The target is a YopX protein domain-containing protein from Chlamydiia.

Target sequence: MNITHYTGYFHDGTLLKIDHRDNRIVFTLESAEVDPLEIGDKSILSQSNTLFGKLHLNEIKSIKVDPQPCKKMLCKTHDSGEILDLEVSSGKIFLLISWADYPPKPETNDVSSIEIEAEHIYWENMPSAKGYKFRR

Starting minibinder: LKMLKEAYAATSVEKEKAMQALIDQAAYMRENGDNSKEAREKFFRHKGELKGYLAMLNFLMVRINKAQ

This is the structural model for those sequences.
């Protein structure tokens, strides 16, 4: 499955997890609900009619987070991350995330623009996963 | 077709402005520890504007692709 044909469905989607180890990053992403009639192959959708899976980036060349330098490993420290924009091209991604924290944490809102260059980028589609069906 | 592409380009400029305004508002809130109702209302206003432009860009791209 070529994720570049489907990135528009990730507007209003969710960034569920960031796994950053050594020279590899994996984003666990879920799209907004997709009308099954719009998408030619319903088998790529989860039971909740979303695109769910993992975006793998191997052999990281550069990471830029906001206009400010990011010197640390990427991680998800906020309670929720909404995908505002996702762009994927050969060797590069752009991800704009709106973060929120909820009680008992202090209520906060933030945004990160994430640009990553990597040698190898691919999507692991997981339509059978039961990950966030119980999330509210 | 030319008009659709011109509309897309113009909307892209407005999307970039809204995105930068949202990023700047978030940076202000983070740097100053300002989580006031007023600061959050500005944040959500910029976020809503950005989402509107992104939806418009998606609409225009669909029509551009159909015209090609």
């Amino acid at each position: 499955m070529n994720i570049t044909h489907y990135t528009g469905y990730f507007h209003d989607g969710t960034l569920l997890k960031i796994d950053h180890r050594d020279n590899r990053i994996v984003f666990t992403l879920e799209s907004a609900e997709v009308d099954p009639l719009e998408i030619g192959d319903k088998s790529i959708l989860s039971q909740s009619n979303t695109l769910f899976g993992k975006l793998h980036l191997n052999e990281i060349k550069s990471i830029k987070v906001d206009p400010q330098p990011c010197k640390k490993m990427l991680c998800k420290t906020h309670d929720s991350g909404e995908i505002l924009d996702l762009e994927v091209s050969s060797g590069k991604i752009f991800l704009l995330i709106s973060w929120a924290d909820y009680p008992p944490k202090p209520e906060t809102n933030d945004v990160s623009s994430i640009e990553i260059e990597a040698e190898h980028i691919y999507w692991e589609n997981m339509p059978s996963a039961k990950g966030y069906k119980f999330r509210r | 077709l030319k008009m659709l592409k011109e509309a897309y380009a113009a909307t892209s400029v407005e999307k970039e402005k809204a995105m930068q305004a949202l990023i700047d508002q978030a940076a202000y809130m983070r740097e100053n520890g300002d989580n006031s109702k007023e600061a959050r209302e500005k944040f959500f206003r910029h976020k809503g504007e950005l989402k509107g432009y992104l939806a418009m860009l998606n609409f225009l791209m669909v029509r551009i692709n159909k015209a090609q």

All structures and outcomes here are computed predictions of the binding interface, not measurements.

## Mutant 1

In the starting binder, our first baseline, R30 forms a salt bridge with target D110, F43 rests on target N109, D110 and V111, F44 touches target N109, and N58 hydrogen-bonds to target H11. Do R30G, F43P, F44Y and N58K reduce affinity?

Prediction: Yes, affinity seems to drop sharply. No reliable bound arrangement emerges. Glycine and proline both tend to destabilise helices, which may contribute.

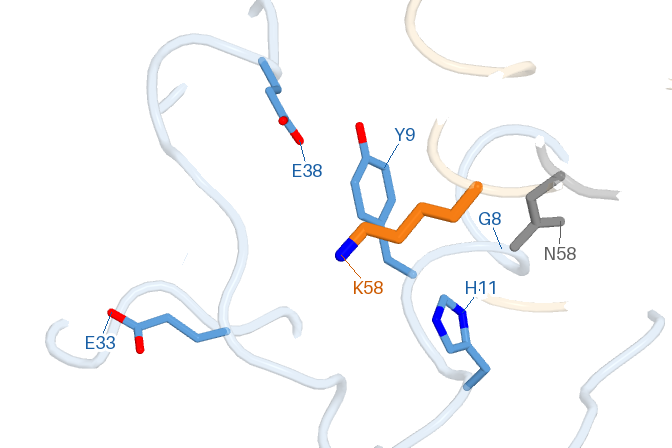
N58K near target G8, Y9, H11, E33 and E38, with the old side chain gray, the new one orange and target residues blue. Here and below, any dashes link polar atoms that lie close in one sampled model; the discussion ignores those that don't recur across predictions.

## Mutant 2

Binder K47 and K51 both touch target L84 and pair with target E82. K47 also hydrogen-bonds to target S98, while K51 pairs with target D12. If the binder carried R30S, K47R, K51F and N58R, would binding get stronger?

Prediction: No, it would weaken greatly. The binder cannot be placed with confidence, perhaps because serine and phenylalanine remove charges that complement the acidic surface.

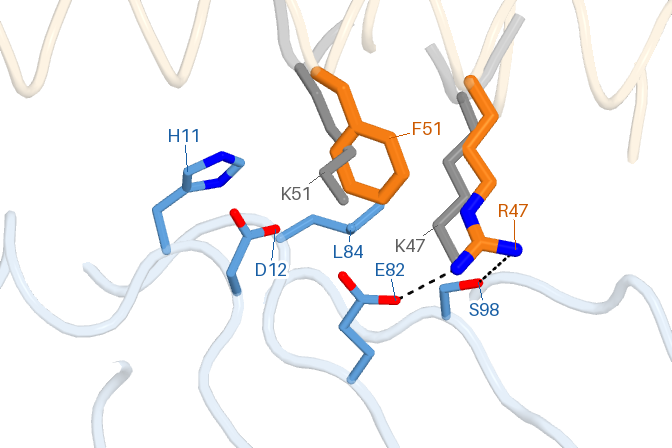
K51F and K47R near target H11, D12, E82, L84 and S98.

## Mutant 3

Binder R40 only grazes target E107 and N109, unlike the more engaged F43, K47 and N58. Would swapping the baseline for the R40G, F43I, K47V, N58M mutant improve our hit?

Prediction: No, a large setback. M58 lies against target G8, Y9 and H11, but I43 makes little contact and V47 keeps only target L84. The added packing apparently cannot replace the lost polar bonds.

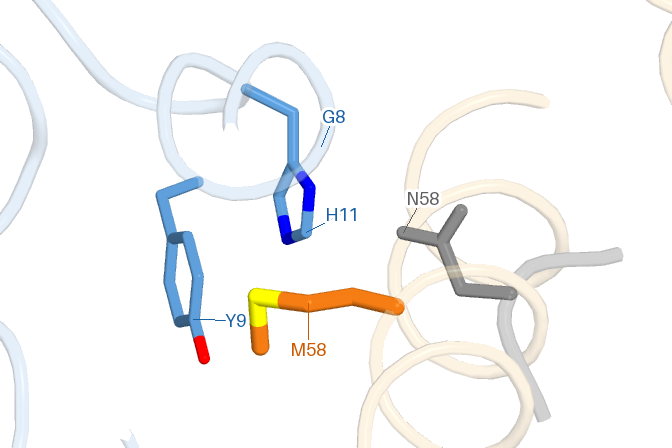
N58M beside target G8, Y9 and H11.

## Mutant 4

Binder I23, on the first helix, touches target L96. How does I23W, with R40Q, F44H and K51H on the second helix, alter recognition of the target?

Prediction: Recognition worsens markedly. W23 hydrogen-bonds to target D66 instead of touching L96, and H51 trades the lysine's salt bridges for contact with target H11. Losing both hydrophobic packing and charge pairing probably outweighs these gains.

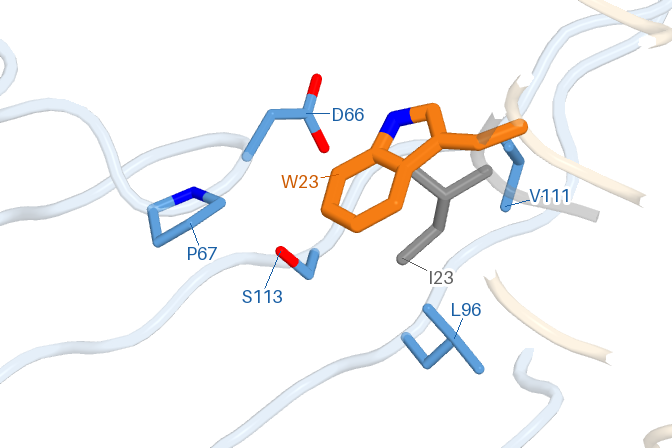
I23W among target D66, P67, L96, V111 and S113.

## Mutant 5

Binder K47 and L50 both lean on target L84. Do K47N and L50W strengthen or weaken the complex?

Prediction: They weaken it severely, leaving no dependable pose. Asparagine lacks lysine's reach and charge, and tryptophan may be too bulky here.

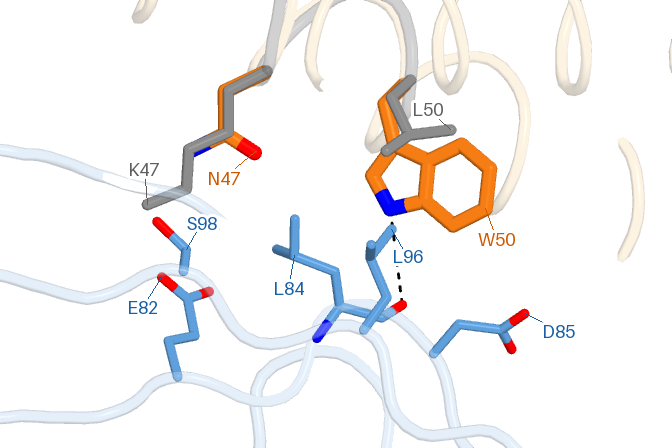
L50W and K47N near target E82, L84, D85, L96 and S98.

## Mutant 6

Binder R30, F43 and F44 cover the target's N109 to V111 stretch, while L50 meets target L84. Is the R30L, F43H, F44Y, L50D mutant a stronger binder?

Prediction: No, it is far weaker, and its placement is uncertain. Plausible costs are the removed R30 salt bridge and an aspartate facing a hydrophobic leucine.

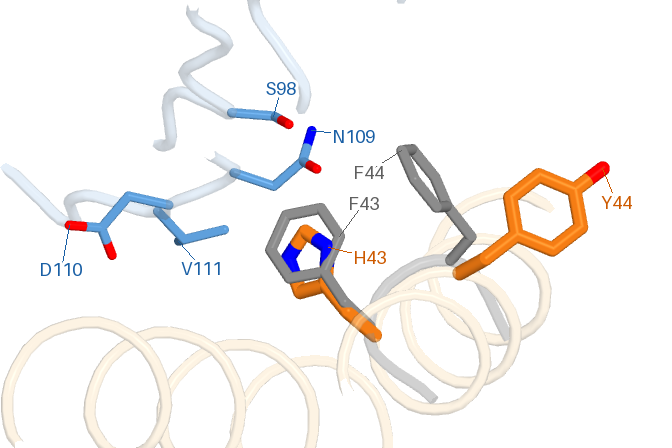
F43H and F44Y, overlaid on the baseline's pose, near target S98, N109, D110 and V111.

## Mutant 7

Binder F43 lays its ring on target N109, D110 and V111, and K47 pairs with target E82. Do F43S and K47D reduce affinity?

Prediction: Yes, affinity seems to fall steeply, with no trustworthy pose to inspect. Serine offers little packing surface, and aspartate could repel E82.

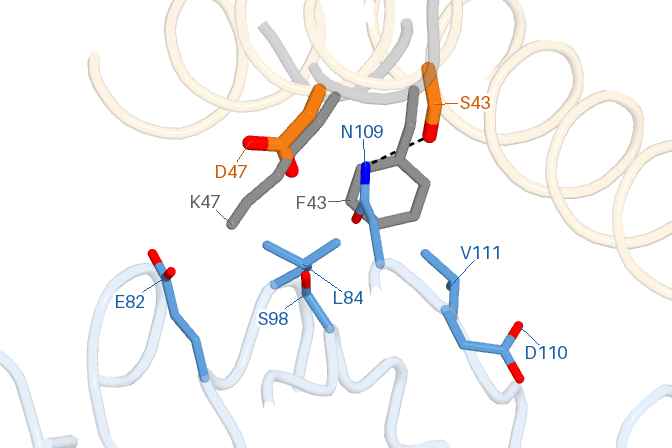
F43S and K47D near target E82, L84, S98, N109, D110 and V111.

## Mutant 8

Binder L22 shares target V111 with F43, R40 skims the interface, and K47 bonds to target E82 and S98. If the binder carried L22M, R40E, F43P and K47R, would binding get stronger?

Prediction: No, it would weaken substantially. No convincing complex is modelled. Proline may disrupt the second helix, though its effect is not isolated.

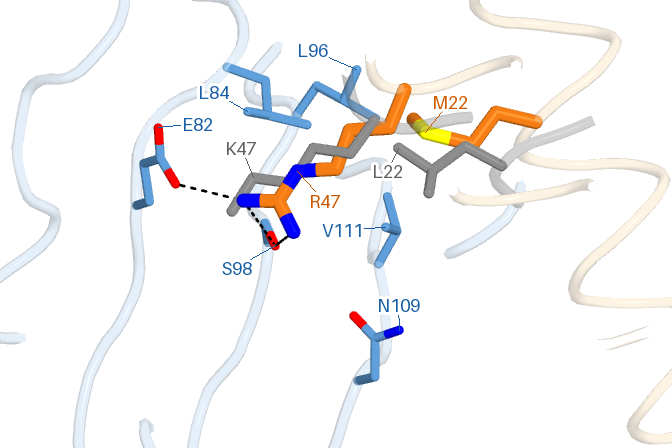
K47R and L22M near target E82, L84, L96, S98, N109 and V111.

## Mutant 9

Binder L54 touches target H11 and D85, between K51's salt bridges and N58's hydrogen bond, while F44 meets target N109. Would swapping the baseline for the F44L, K51H, L54V, N58Q mutant improve our hit?

Prediction: No, a setback. H51 hydrogen-bonds to target H11 and D12, and Q58 to the backbone of target G8. However, V54 loses target D85 and L44 scarcely reaches N109. The new hydrogen bonds may not repay the lost packing and lysine charge.

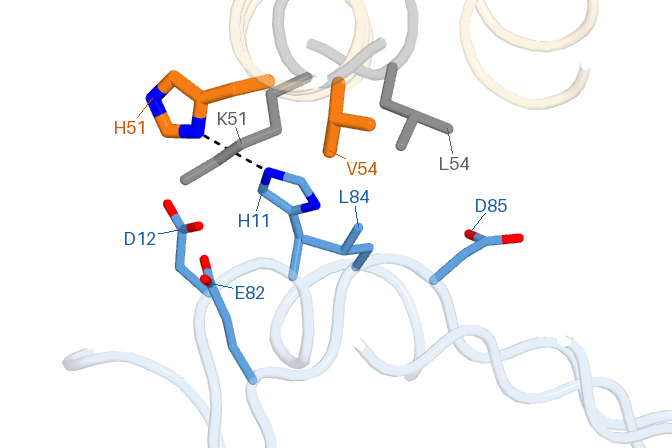
K51H and L54V near target H11, D12, E82, L84 and D85.

## Mutant 10

The baseline is still the starting design, whose M19 rests on target F94 and L96, and I23 on L96. How do M19R and I23M alter recognition?

Prediction: Recognition improves, and this mutant becomes the baseline. R19 keeps target L96, while M23 reaches target D66, V111 and S113, although binder F43 loses V111. Flexible methionine may fit this surface better, and arginine may suit the nearby acids, but neither mutation is tested alone.

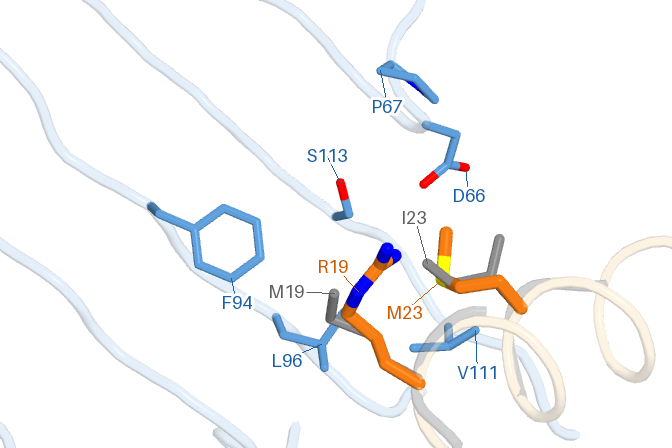
I23M and M19R among target D66, P67, F94, L96, V111 and S113.

## Mutant 11

Binder L22 contacts target V111, and F44 contacts target N109. Do L22I and F44N strengthen or weaken the complex?

Prediction: They weaken it greatly. I22 retains V111, but N44 makes no lasting contact, and binder N35 and F43 lose contacts with the same target loop. That loosening may outweigh new salt bridges from binder K15 and R19.

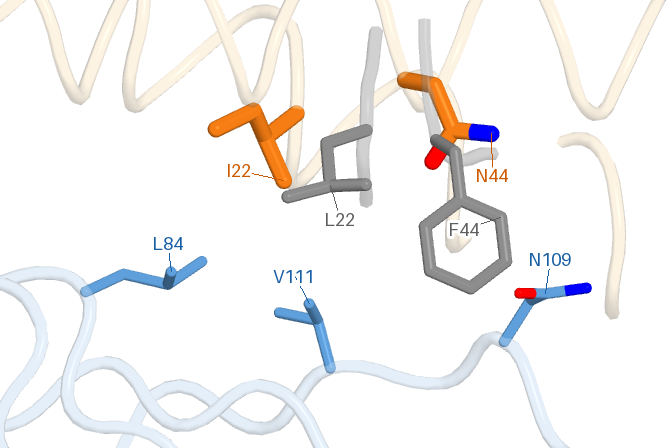
L22I and F44N near target L84, N109 and V111.

## Mutant 12

Binder N35, in a loop, touches target T108. F43 meets target N109 and D110, K47 meets target E82, L84 and S98, and L54 meets target H11 and D85. Is the N35F, F43H, K47R, L54F mutant a stronger binder?

Prediction: No, it is much weaker. F35 has no stable partner, H43 shifts from target D110 to V111, and F54 keeps leucine's contacts. R47 preserves the polar bonds, but both it and binder K51 leave target L84, suggesting that packing matters alongside charge.

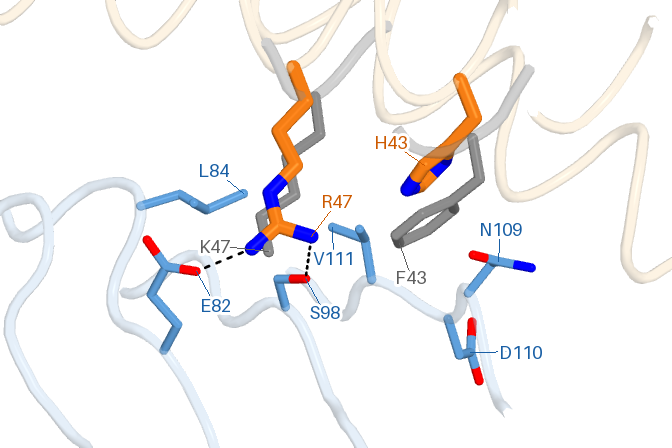
K47R and F43H near target E82, L84, S98, N109, D110 and V111.

## Mutant 13

On the binder's second helix, F43 touches target N109 and D110, while H46, A55 and N65 make no consistent contact. Do F43L, H46L, A55D and N65K reduce affinity?

Prediction: No, affinity seems to increase, and all four join the baseline. L43 sits on target N109 and V111, and D55 hydrogen-bonds to target H11 despite lying near the like-charged target D12. L46 stays off the target, and K65 only brushes target H5. Binder K15 also gains salt bridges to target D85 and E87. The added polar bonds may help, but no single mutation can take the credit.

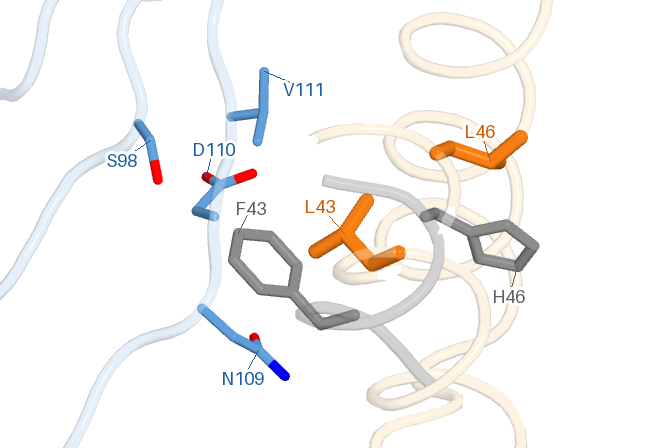
F43L and H46L with target S98, N109, D110 and V111.

## Mutant 14

Binder K15 now pairs with target D85 and E87, whereas N35, R40 and K65 make little or no contact. If the binder carried K15W, N35V, R40H and K65F, would binding get stronger?

Prediction: No, it would weaken sharply. W15 merely grazes the two acids, and the other new side chains hardly engage. Losing K15's salt bridges is the likeliest cause.

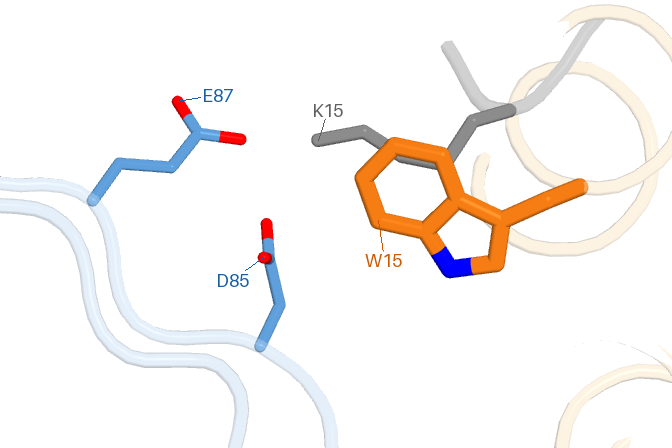
K15W beside target D85 and E87.

## Mutant 15

In this baseline, binder R19 lies along target F94 and L96 and forms salt bridges with target D85 and E87. Binder N35 has no regular partner. Would swapping the baseline for the R19H, N35K mutant improve our hit?

Prediction: No, a major setback. H19 retains only F94, and K35 adds no contact. Histidine is probably too short and too weakly charged to serve both the hydrophobic patch and the acids.

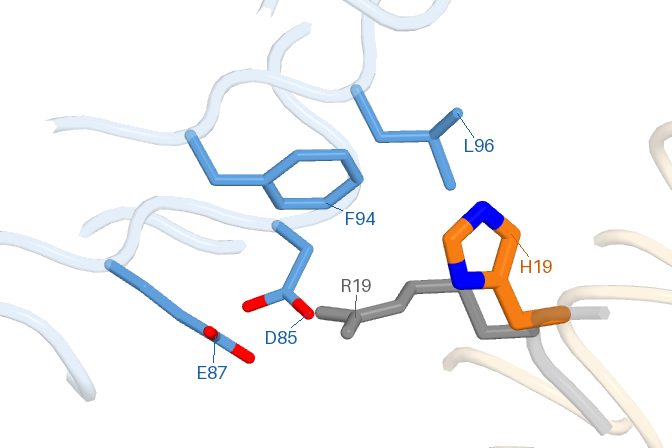
R19H near target D85, E87, F94 and L96.

## Mutant 16

Binder R19 spans that same mixed patch, N58 hydrogen-bonds to the backbone of target G8, and N35 and R40 are peripheral. How do R19M, N35T, R40Q and N58H alter recognition?

Prediction: Recognition worsens, so the baseline stays. M19 still touches target D85, F94 and L96 but cannot form salt bridges, and H58 exchanges the backbone bond for contact with target Y9. Packing alone seems an incomplete substitute.

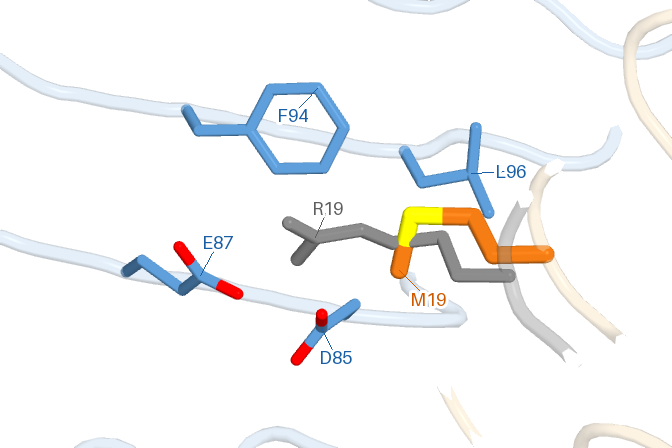
R19M near target D85, E87, F94 and L96.

## What this target wants

The best design is mutant 13, which carries M19R, I23M, F43L, H46L, A55D and N65K and is predicted to bind far better than the start.

Final sequence: LKMLKEAYAATSVEKEKARQALMDQAAYMRENGDNSKEAREKLFRLKGELKGYLDMLNFLMVRIKKAQ

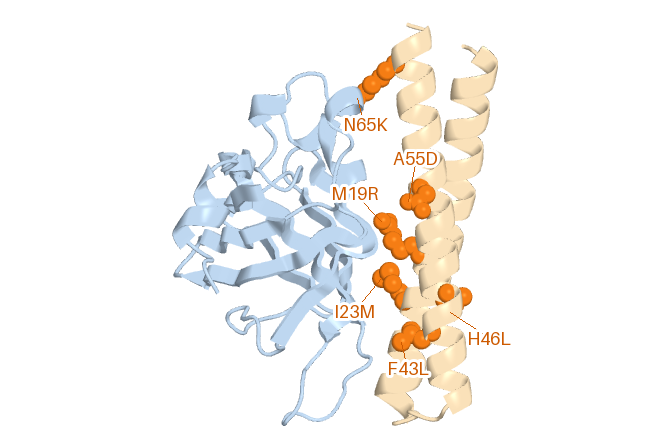
The final complex, with the target pale blue, the binder pale orange and side chains that differ from the start as orange spheres.

Because mutations always come in groups, preferences at single positions are inferences. On the binder's first helix, the predictions favor long, positive side chains: K15 and R19 for target D85 and E87, and R30 for target D66 and D110. R19 and a flexible, hydrophobic M23 also cover target F94 and L96.

On the second helix, they favor leucine at 43 against target N109 and V111, lysines at 47 and 51 for target S98 and D12 respectively, and leucine at 54 against target H11 and D85. Short polar D55 and N58 supply hydrogen bonds to target H11 and the G8 backbone.

The predictions argue against removing those positive charges or putting proline or glycine into the helices. Every mutant that replaces binder F44, K47, L50 or N58 also fares worse, even when arginine preserves the charge at 47.